Student: How can an antibody grip a site where charged arginines surround a small nonpolar patch? The target is a KEOPS complex subunit from Candidatus Hadarchaeia: MIQGDEMRMHAKITCTYADEQVCKAVVAALVPDNLRVPRGLRVSTIRDGKRAVTEVQLDGRVETLLATIDDVLACTLAAESML

The starting Fv is: VH: EVQLVESGGGLVQPGGSLRLSCAASGFTFSNFYMNWVRQAPGKGLEWVGEINNFGDEVTTHYAESVKGRFTISRDDSKNSLYLQMNSLKTEDTAVYYCAREKPGLGGSGGGDYGTSPWGQGTTVTVSS VL: DIVMTQTPLSLSVTPGQPASISCKSSQSLGFLGVYNGLNWVLQKPGQSPQRLIYEASKRDSGVPDRFSGSGSGTDFTLKISRVEAEDVGVYYCMQNYSPPTFGQGTKLEIK

Predicted complex (target, then binder):
């Protein structure tokens, strides 16, 4: 069994908004300081104009990556619902 | 057989410098993140810092008590981990251990910090 | 930093009897239901530390099954079902967020 076959996984989630101020508000709501992550996982969110770009990097299991992506999307939906 | 052997400890005066080494064997060194942990005489364990390799990207993180004074590096071709300690203080007196961490958050087989075995330790004494 | 608090700090146990060590964290160590960032480490007298338990409940290779870990969130427990003479030493919990921190240690002795 290849238990030492660690996968480097990278996910990029881009959300584009019609309004730059909406995008700014969503990005502020996704600030990584509100989601503390364990060692071995990196999550960053930045604004590029009207785009909110979240990058997730993980050396580990697909299950953990999927849970992280689900969480980012849930937080994005919550932030959007407050606008 | 997995082995980690620290060396380079000794007696040094405050303000001095010392470089520790950790020689690794018995496993694929480049597949593991590496950590330094220390233990002051009669005290508990304190994490010093880490060096993580994400493929070709290498990142380091340090405990606040050593940030700016200590530098961790690794040479995967020599299966070696290093700790450069500058501006040493009496509070840095400790046994220093290297420990490996298998990447694999949420995986079986020890994806967390401190996968056994640790090294035997090397003693650093900072005294005037 | 996440503060790790162990109780008791010292424990004296008759051989063959169970032992239990508690570790509490100042913040949750659970991550999205897929990870608990709590490890247990033993340092036997005169020896280097060795990891016993990772991810709160998973035994490291070669660790006897009398050791078991449990808990989630902020409350964690290490249990030894029947203490043996070779179990003496200092037990530390450690959290795997940044920066990693250890509990104060629990010294286990045989009475």
């Amino acid at each position: 069994m290849i238990q030492g076959d660690e996968m480097r996984m990278h996910a990029k989630i881009t959300c584009t908004y019609a309004d730059e101020q909406v995008c700014k508000a969503v990005v502020a709501a996704l600030v990584p300081d509100n989601l503390r992550v364990p060692r071995g996982l990196r999550v960053s969110t930045i604004r590029d104009g009207k785009r909110a770009v979240t990058e997730v990097q993980l050396d580990g299991r697909v299950e953990t990556l999927l849970a992280t992506i689900d969480d980012v999307l849930a937080c994005t939906l919550a932030a959007e619902s407050m606008l | 057989e997995v082995q980690l052997v620290e060396s380079g400890g000794g007696l040094v005066q405050p303000g001095g410098s010392l470089r520790l080494s950790c020689a690794a064997s018995g496993f694929t060194f480049s597949n593991f993140y590496m950590n330094w942990v220390r233990q002051a005489p009669g005290k508990g364990l304190e994490w010093v810092g880490e060096i993580n390799n994400f493929g070709d990207e290498v990142t380091t993180h340090y405990a606040e008590s050593v940030k700016g004074r200590f530098t961790i590096s690794r040479d995967d071709s020599k299966n070696s981990l290093y700790l450069q300690m500058n501006s040493l203080k009496t509070e840095d007196t400790a046994v220093y251990y290297c420990a490996r961490e298998k990447p694999g958050l949420g995986g079986s087989g020890g994806g967390d910090y401190g996968t056994s075995p640790w090294g035997q330790g090397t003693t650093v004494t900072v005294s005037s | 930093d996440i503060v790790m608090t162990q109780t008791p700090l010292s424990l004296s146990v008759t051989p063959g009897q169970p032992a239990s060590i508690s570790c509490k964290s100042s913040q949750s160590l659970g991550f999205l239901g897929v990870y608990n960032g709590l490890n247990w480490v033993l340092q036997k007298p005169g020896q280097s530390p060795q990891r016993l338990i990772y991810e709160a409940s998973k035994r490291d290779s070669g660790v006897p099954d009398r050791f078991s870990g449990s808990g989630s969130g902020t409350d964690f427990t290490l249990k030894i079902s029947r203490v043996e003479a070779e179990d003496v030493g200092v037990y530390y919990c450690m959290q795997n967020y940044s920066p990693p921190t250890f509990g104060q240690g629990t010294k286990l002795e045989i009475k």

Tutor: It has to cover the patch while accommodating the charges. All structures and binding outcomes here are model predictions, not experimental findings. H: and L: mark the binder's heavy and light chains, target residues have no prefix, and numbering is sequential along each chain.

Student: Does L:N96T improve, impair or maintain binding?

Tutor: It likely maintains it. L:Asn96 packs against Arg39 and hydrogen-bonds to it through backbone and side chain. Threonine keeps only backbone bonding, perhaps offset by new packing from H:Phe54 and H:Leu105. The start remains our baseline, the best design so far.

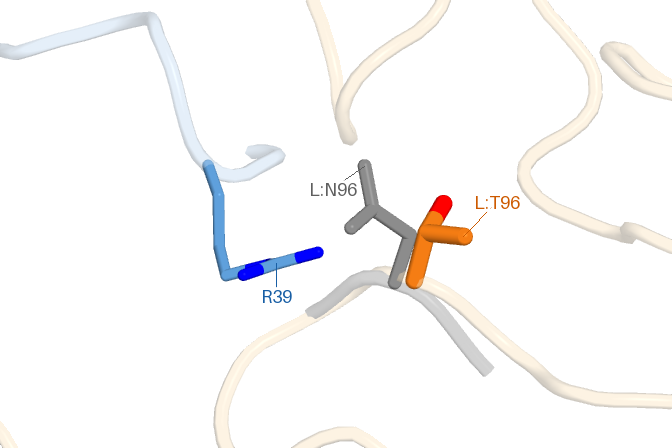
L:N96T beside Arg39, with the old side chain gray, the new one orange and target residues blue. The close-ups each come from a single predicted structure, whose polar contacts are dashed; the text counts only contacts that most of the models share.

Student: Should L:F31I go into affinity maturation?

Tutor: No; it is predicted to undermine binding severely. L:Phe31 rests against Val37, Pro38 and Leu41, and the variant cannot be placed reliably. Branched isoleucine may cover that patch less well than a flat ring.

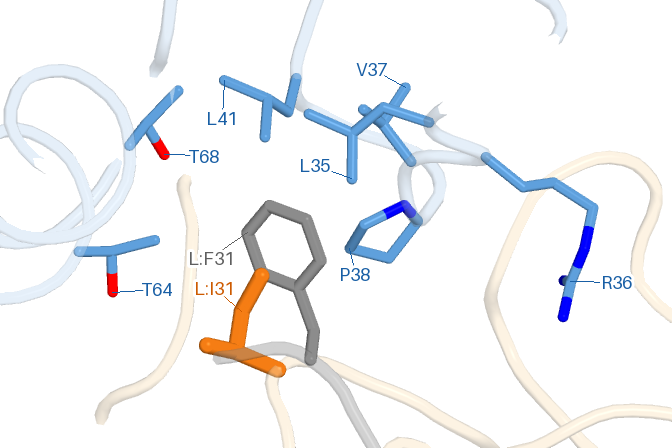
L:F31I laid onto the baseline pose, with Val37, Pro38 and Leu41.

Student: What happens to affinity with L:Y35E + L:N96R?

Tutor: Predicted affinity falls steeply, leaving no dependable pose. L:Tyr35 normally covers Pro38, and L:Asn96 holds Arg39. Losing the ring or setting arginine against arginine could each hurt; this step cannot separate them.

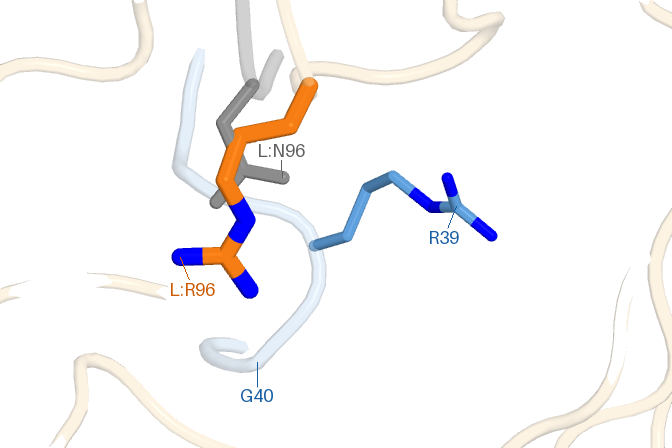
L:N96R with Arg39 and Gly40.

Student: True or false: H:K102V would outperform the baseline.

Tutor: True, in the prediction, so it becomes the baseline. Lysine and valine both merely graze Glu6, which explains little. The effect may be indirect: H:Tyr33 now meets Gly40, H:Phe54 reaches Leu58, and H:Asn53 gains a backbone hydrogen bond to Arg8.

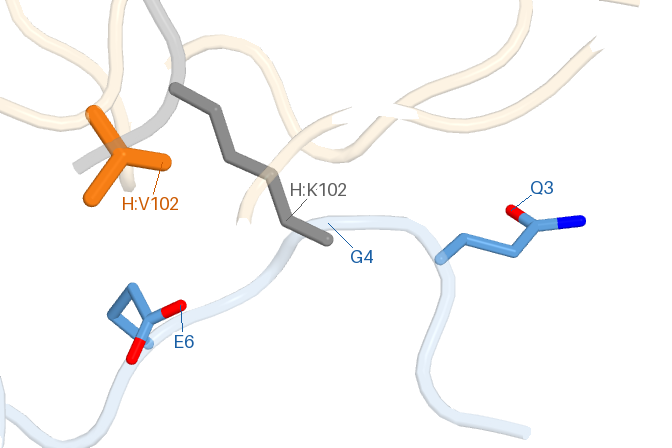
H:K102V with Gln3, Gly4 and Glu6.

Student: After L:G30N, how well does it bind?

Tutor: Probably about as well as before. Neither residue steadily touches the target, and although the H:Asn53 bond disappears, the baseline stands.

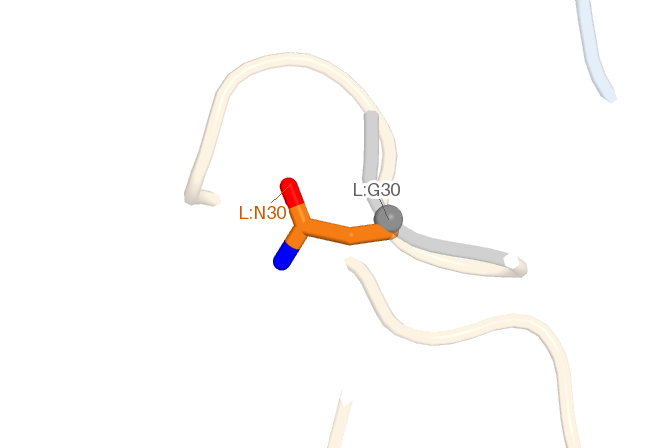
L:G30N, with no target residue near enough to draw.

Student: What is your estimate for L:V34E?

Tutor: It likely impairs binding greatly. L:Val34 lies against Glu63, Thr64 and Ala67 on a helix, with a backbone hydrogen bond to Arg61. Glutamate holds none of these contacts, plausibly because Glu63 repels it.

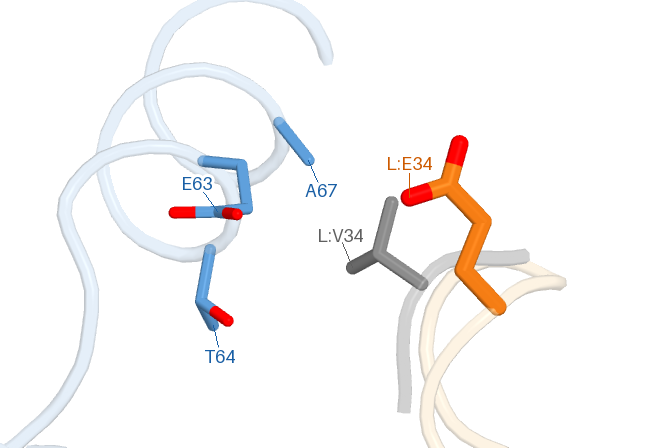
L:V34E with Glu63, Thr64 and Ala67.

Student: Should L:V34D be included?

Tutor: No; modelled binding is far weaker, with no trustworthy pose. Both acids fare badly, suggesting that this helix face prefers valine's nonpolar surface to a negative charge.

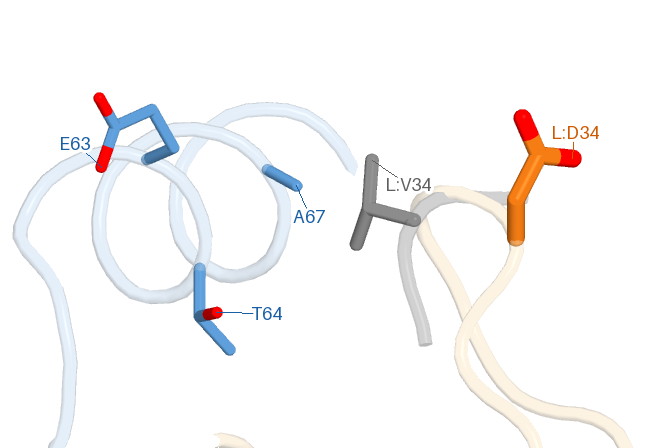
L:V34D with Glu63, Thr64 and Ala67.

Student: What does H:F54N do to affinity?

Tutor: Computed affinity falls. The H:Phe54 ring spans Arg8, Gly40, Arg42, Gln57, Leu58 and Asp59, whereas asparagine only brushes Arg42. H:Tyr33 picks up Arg42, but apparently cannot replace such broad packing.

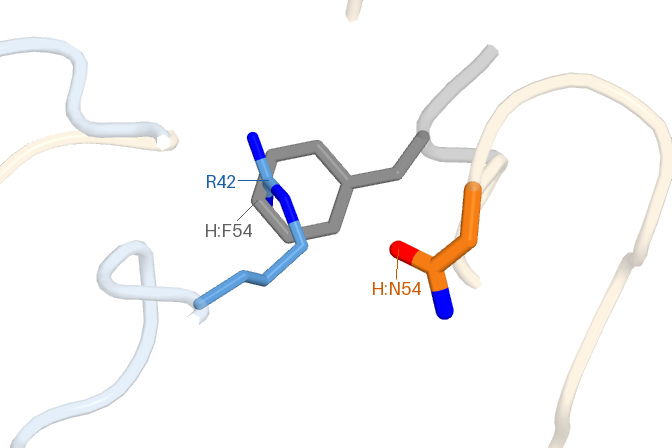
H:F54N beside Arg42, with the old binder laid onto the new pose.

Student: True or false: H:G106V + H:S108N would beat the baseline.

Tutor: False; the two are predicted to tie. Valine adds a faint touch on Asp59, while asparagine drops serine's faint touch on Glu6. Both side chains seem peripheral, and neither is kept.

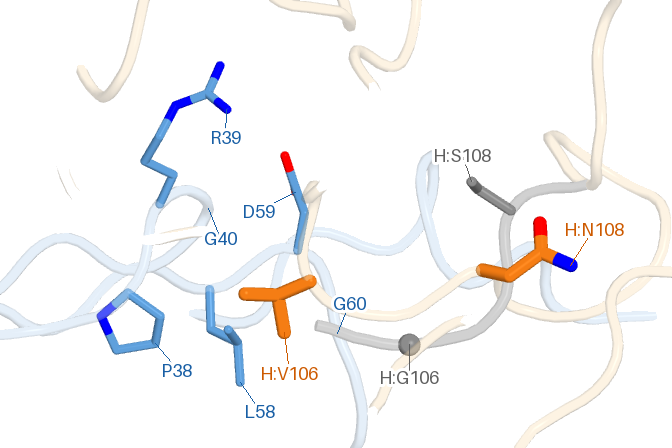
H:G106V + H:S108N with Leu58, Asp59 and Gly60, the old binder laid onto the new pose.

Student: How well does it bind after H:G107H?

Tutor: Probably much as before, so the baseline stays. Glycine has no steady contact, and histidine only skims Ile2 and Asp5, presumably burying little surface.

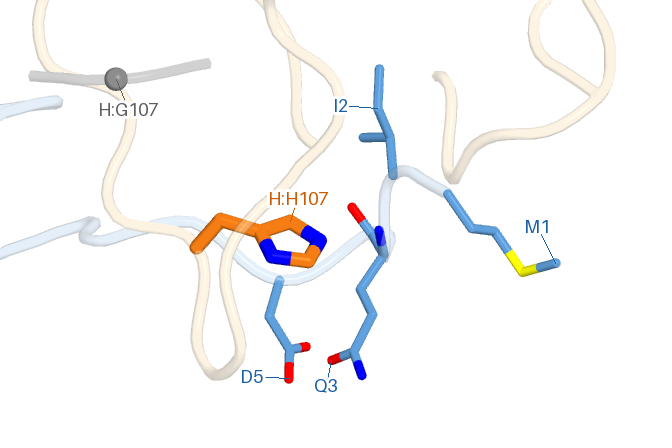
H:G107H near Ile2 and Asp5, with the old binder laid onto the new pose.

Student: Does L:E55N improve, impair or maintain binding?

Tutor: It likely impairs it severely. L:Glu55 forms a salt bridge with Arg61, which neutral asparagine cannot, and no reliable pose emerges. That charge pair appears to be an anchor.

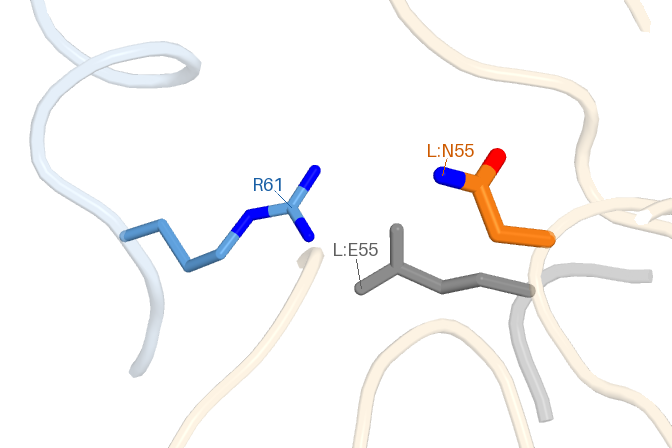
L:E55N with Arg61.

Student: Should H:G114H + L:F31Y go into affinity maturation?

Tutor: Yes; the pair is predicted to boost binding and joins the baseline. L:Tyr31 retains phenylalanine's packing against Pro38, Leu41 and Thr64, and adds a hydrogen bond to Thr68. Neither H:Gly114 nor H:His114 steadily contacts the target. The new hydroxyl is a tempting explanation, but neither mutation is tested alone.

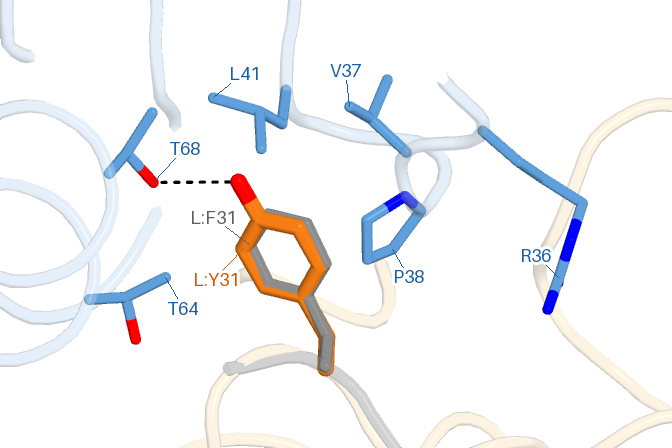
L:F31Y with Pro38, Leu41, Thr64 and Thr68.

Student: What happens to affinity when L:Y97N is introduced?

Tutor: It is expected to fall. L:Tyr97 lies along Arg36, Val37 and Pro38; asparagine keeps only Pro38. It gains a backbone bond with Arg39, but L:Asn96 loses its own, and L:Gln27 releases Arg36. The ring's breadth seems to matter.

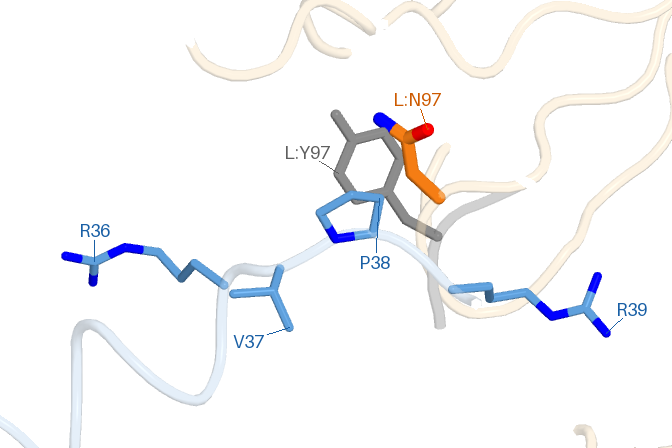
L:Y97N with Arg36, Val37, Pro38 and Arg39.

Student: True or false: L:Q27D would outperform the baseline.

Tutor: False; the prediction is a tie, so glutamine stays. Its hydrogen bond to Arg36 becomes a salt bridge, but the cost of stripping water from the charges may cancel the added attraction.

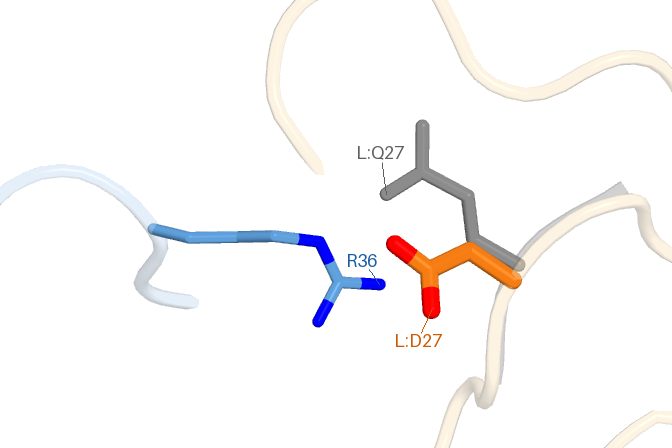
L:Q27D with Arg36.

Student: After H:N31H + H:G111Y, how well does it bind?

Tutor: Probably about as well, and neither is kept. H:Asn31's backbone bond to Arg8 fades to a light touch, and tyrosine loses glycine's marginal contact with Gln3. New backbone bonds from H:Leu105 and H:Gly106 to Arg61 may compensate.

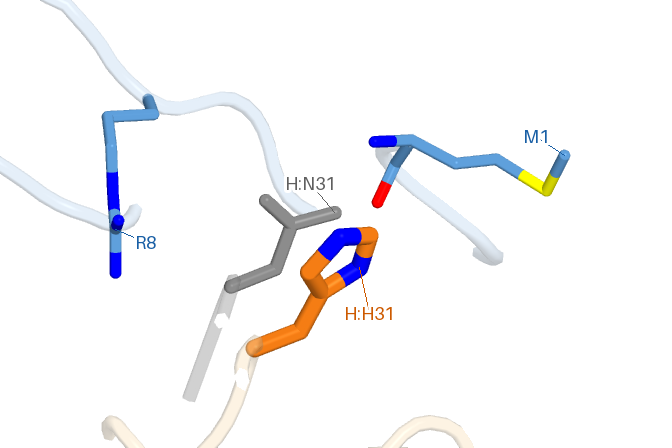
H:N31H with Met1 and Arg8.

Student: What is your estimate for L:N96T on the present baseline?

Tutor: It likely improves binding, and is carried forward. Threonine gives up asparagine's hydrogen bonds and scarcely reaches Arg39, yet L:Tyr97 gains hydrogen bonds to Arg36, and H:Phe54 packs against Arg42. Since the same mutation ties in the first step, its benefit seems to depend on the surrounding residues.

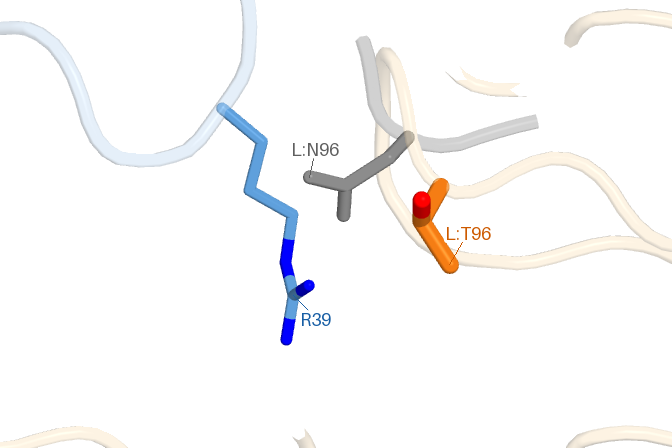
L:N96T with Arg39.

Student: Should H:G107D be included?

Tutor: It is optional; predicted binding is unaffected, so the baseline holds. Aspartate, like glycine, only grazes Arg61. A nearby opposite charge does not guarantee a salt bridge.

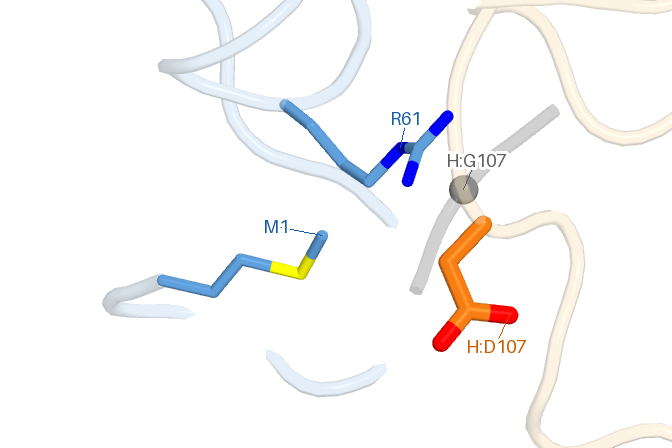
H:G107D with Met1 and Arg61.

Student: Which design is best overall?

Tutor: The one carrying H:K102V + H:G114H + L:F31Y + L:N96T. It is predicted to bind far better than the start, with moderate confidence in its interface. Its sequence is: VH: EVQLVESGGGLVQPGGSLRLSCAASGFTFSNFYMNWVRQAPGKGLEWVGEINNFGDEVTTHYAESVKGRFTISRDDSKNSLYLQMNSLKTEDTAVYYCAREVPGLGGSGGGDYHTSPWGQGTTVTVSS VL: DIVMTQTPLSLSVTPGQPASISCKSSQSLGYLGVYNGLNWVLQKPGQSPQRLIYEASKRDSGVPDRFSGSGSGTDFTLKISRVEAEDVGVYYCMQTYSPPTFGQGTKLEIK

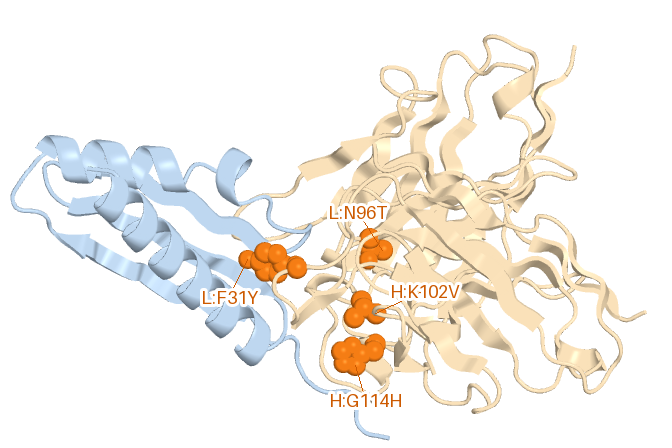
The whole final complex, with the target pale blue, the binder pale orange and side chains that differ from the start as orange spheres.

Student: So what does this target want from a binder?

Tutor: The predictions favor aromatic rings over its loop and strands: L:Tyr31 on Pro38 and Leu41, with its hydroxyl reaching Thr68; L:Tyr97 along Arg36 to Pro38; and H:Phe54 across Gly40 to Arg42 and Gln57 to Asp59. They also favor nonpolar L:Val34 against the helix and acidic L:Glu55 opposite Arg61. In this setting, H:Val102 and L:Thr96 help despite scant direct contact.

The model also pairs H:Glu50 and H:Glu101 with Arg39, and H:Glu57 with Arg42, and seats H:Leu105 on the nonpolar patch, though no step tests these positions.

The predictions argue against replacing those rings with smaller side chains, putting an acid in place of L:Val34, or neutralizing L:Glu55. They offer little reward for changing H:Gly106 through H:Ser108, where the side chains tried hardly reach the target.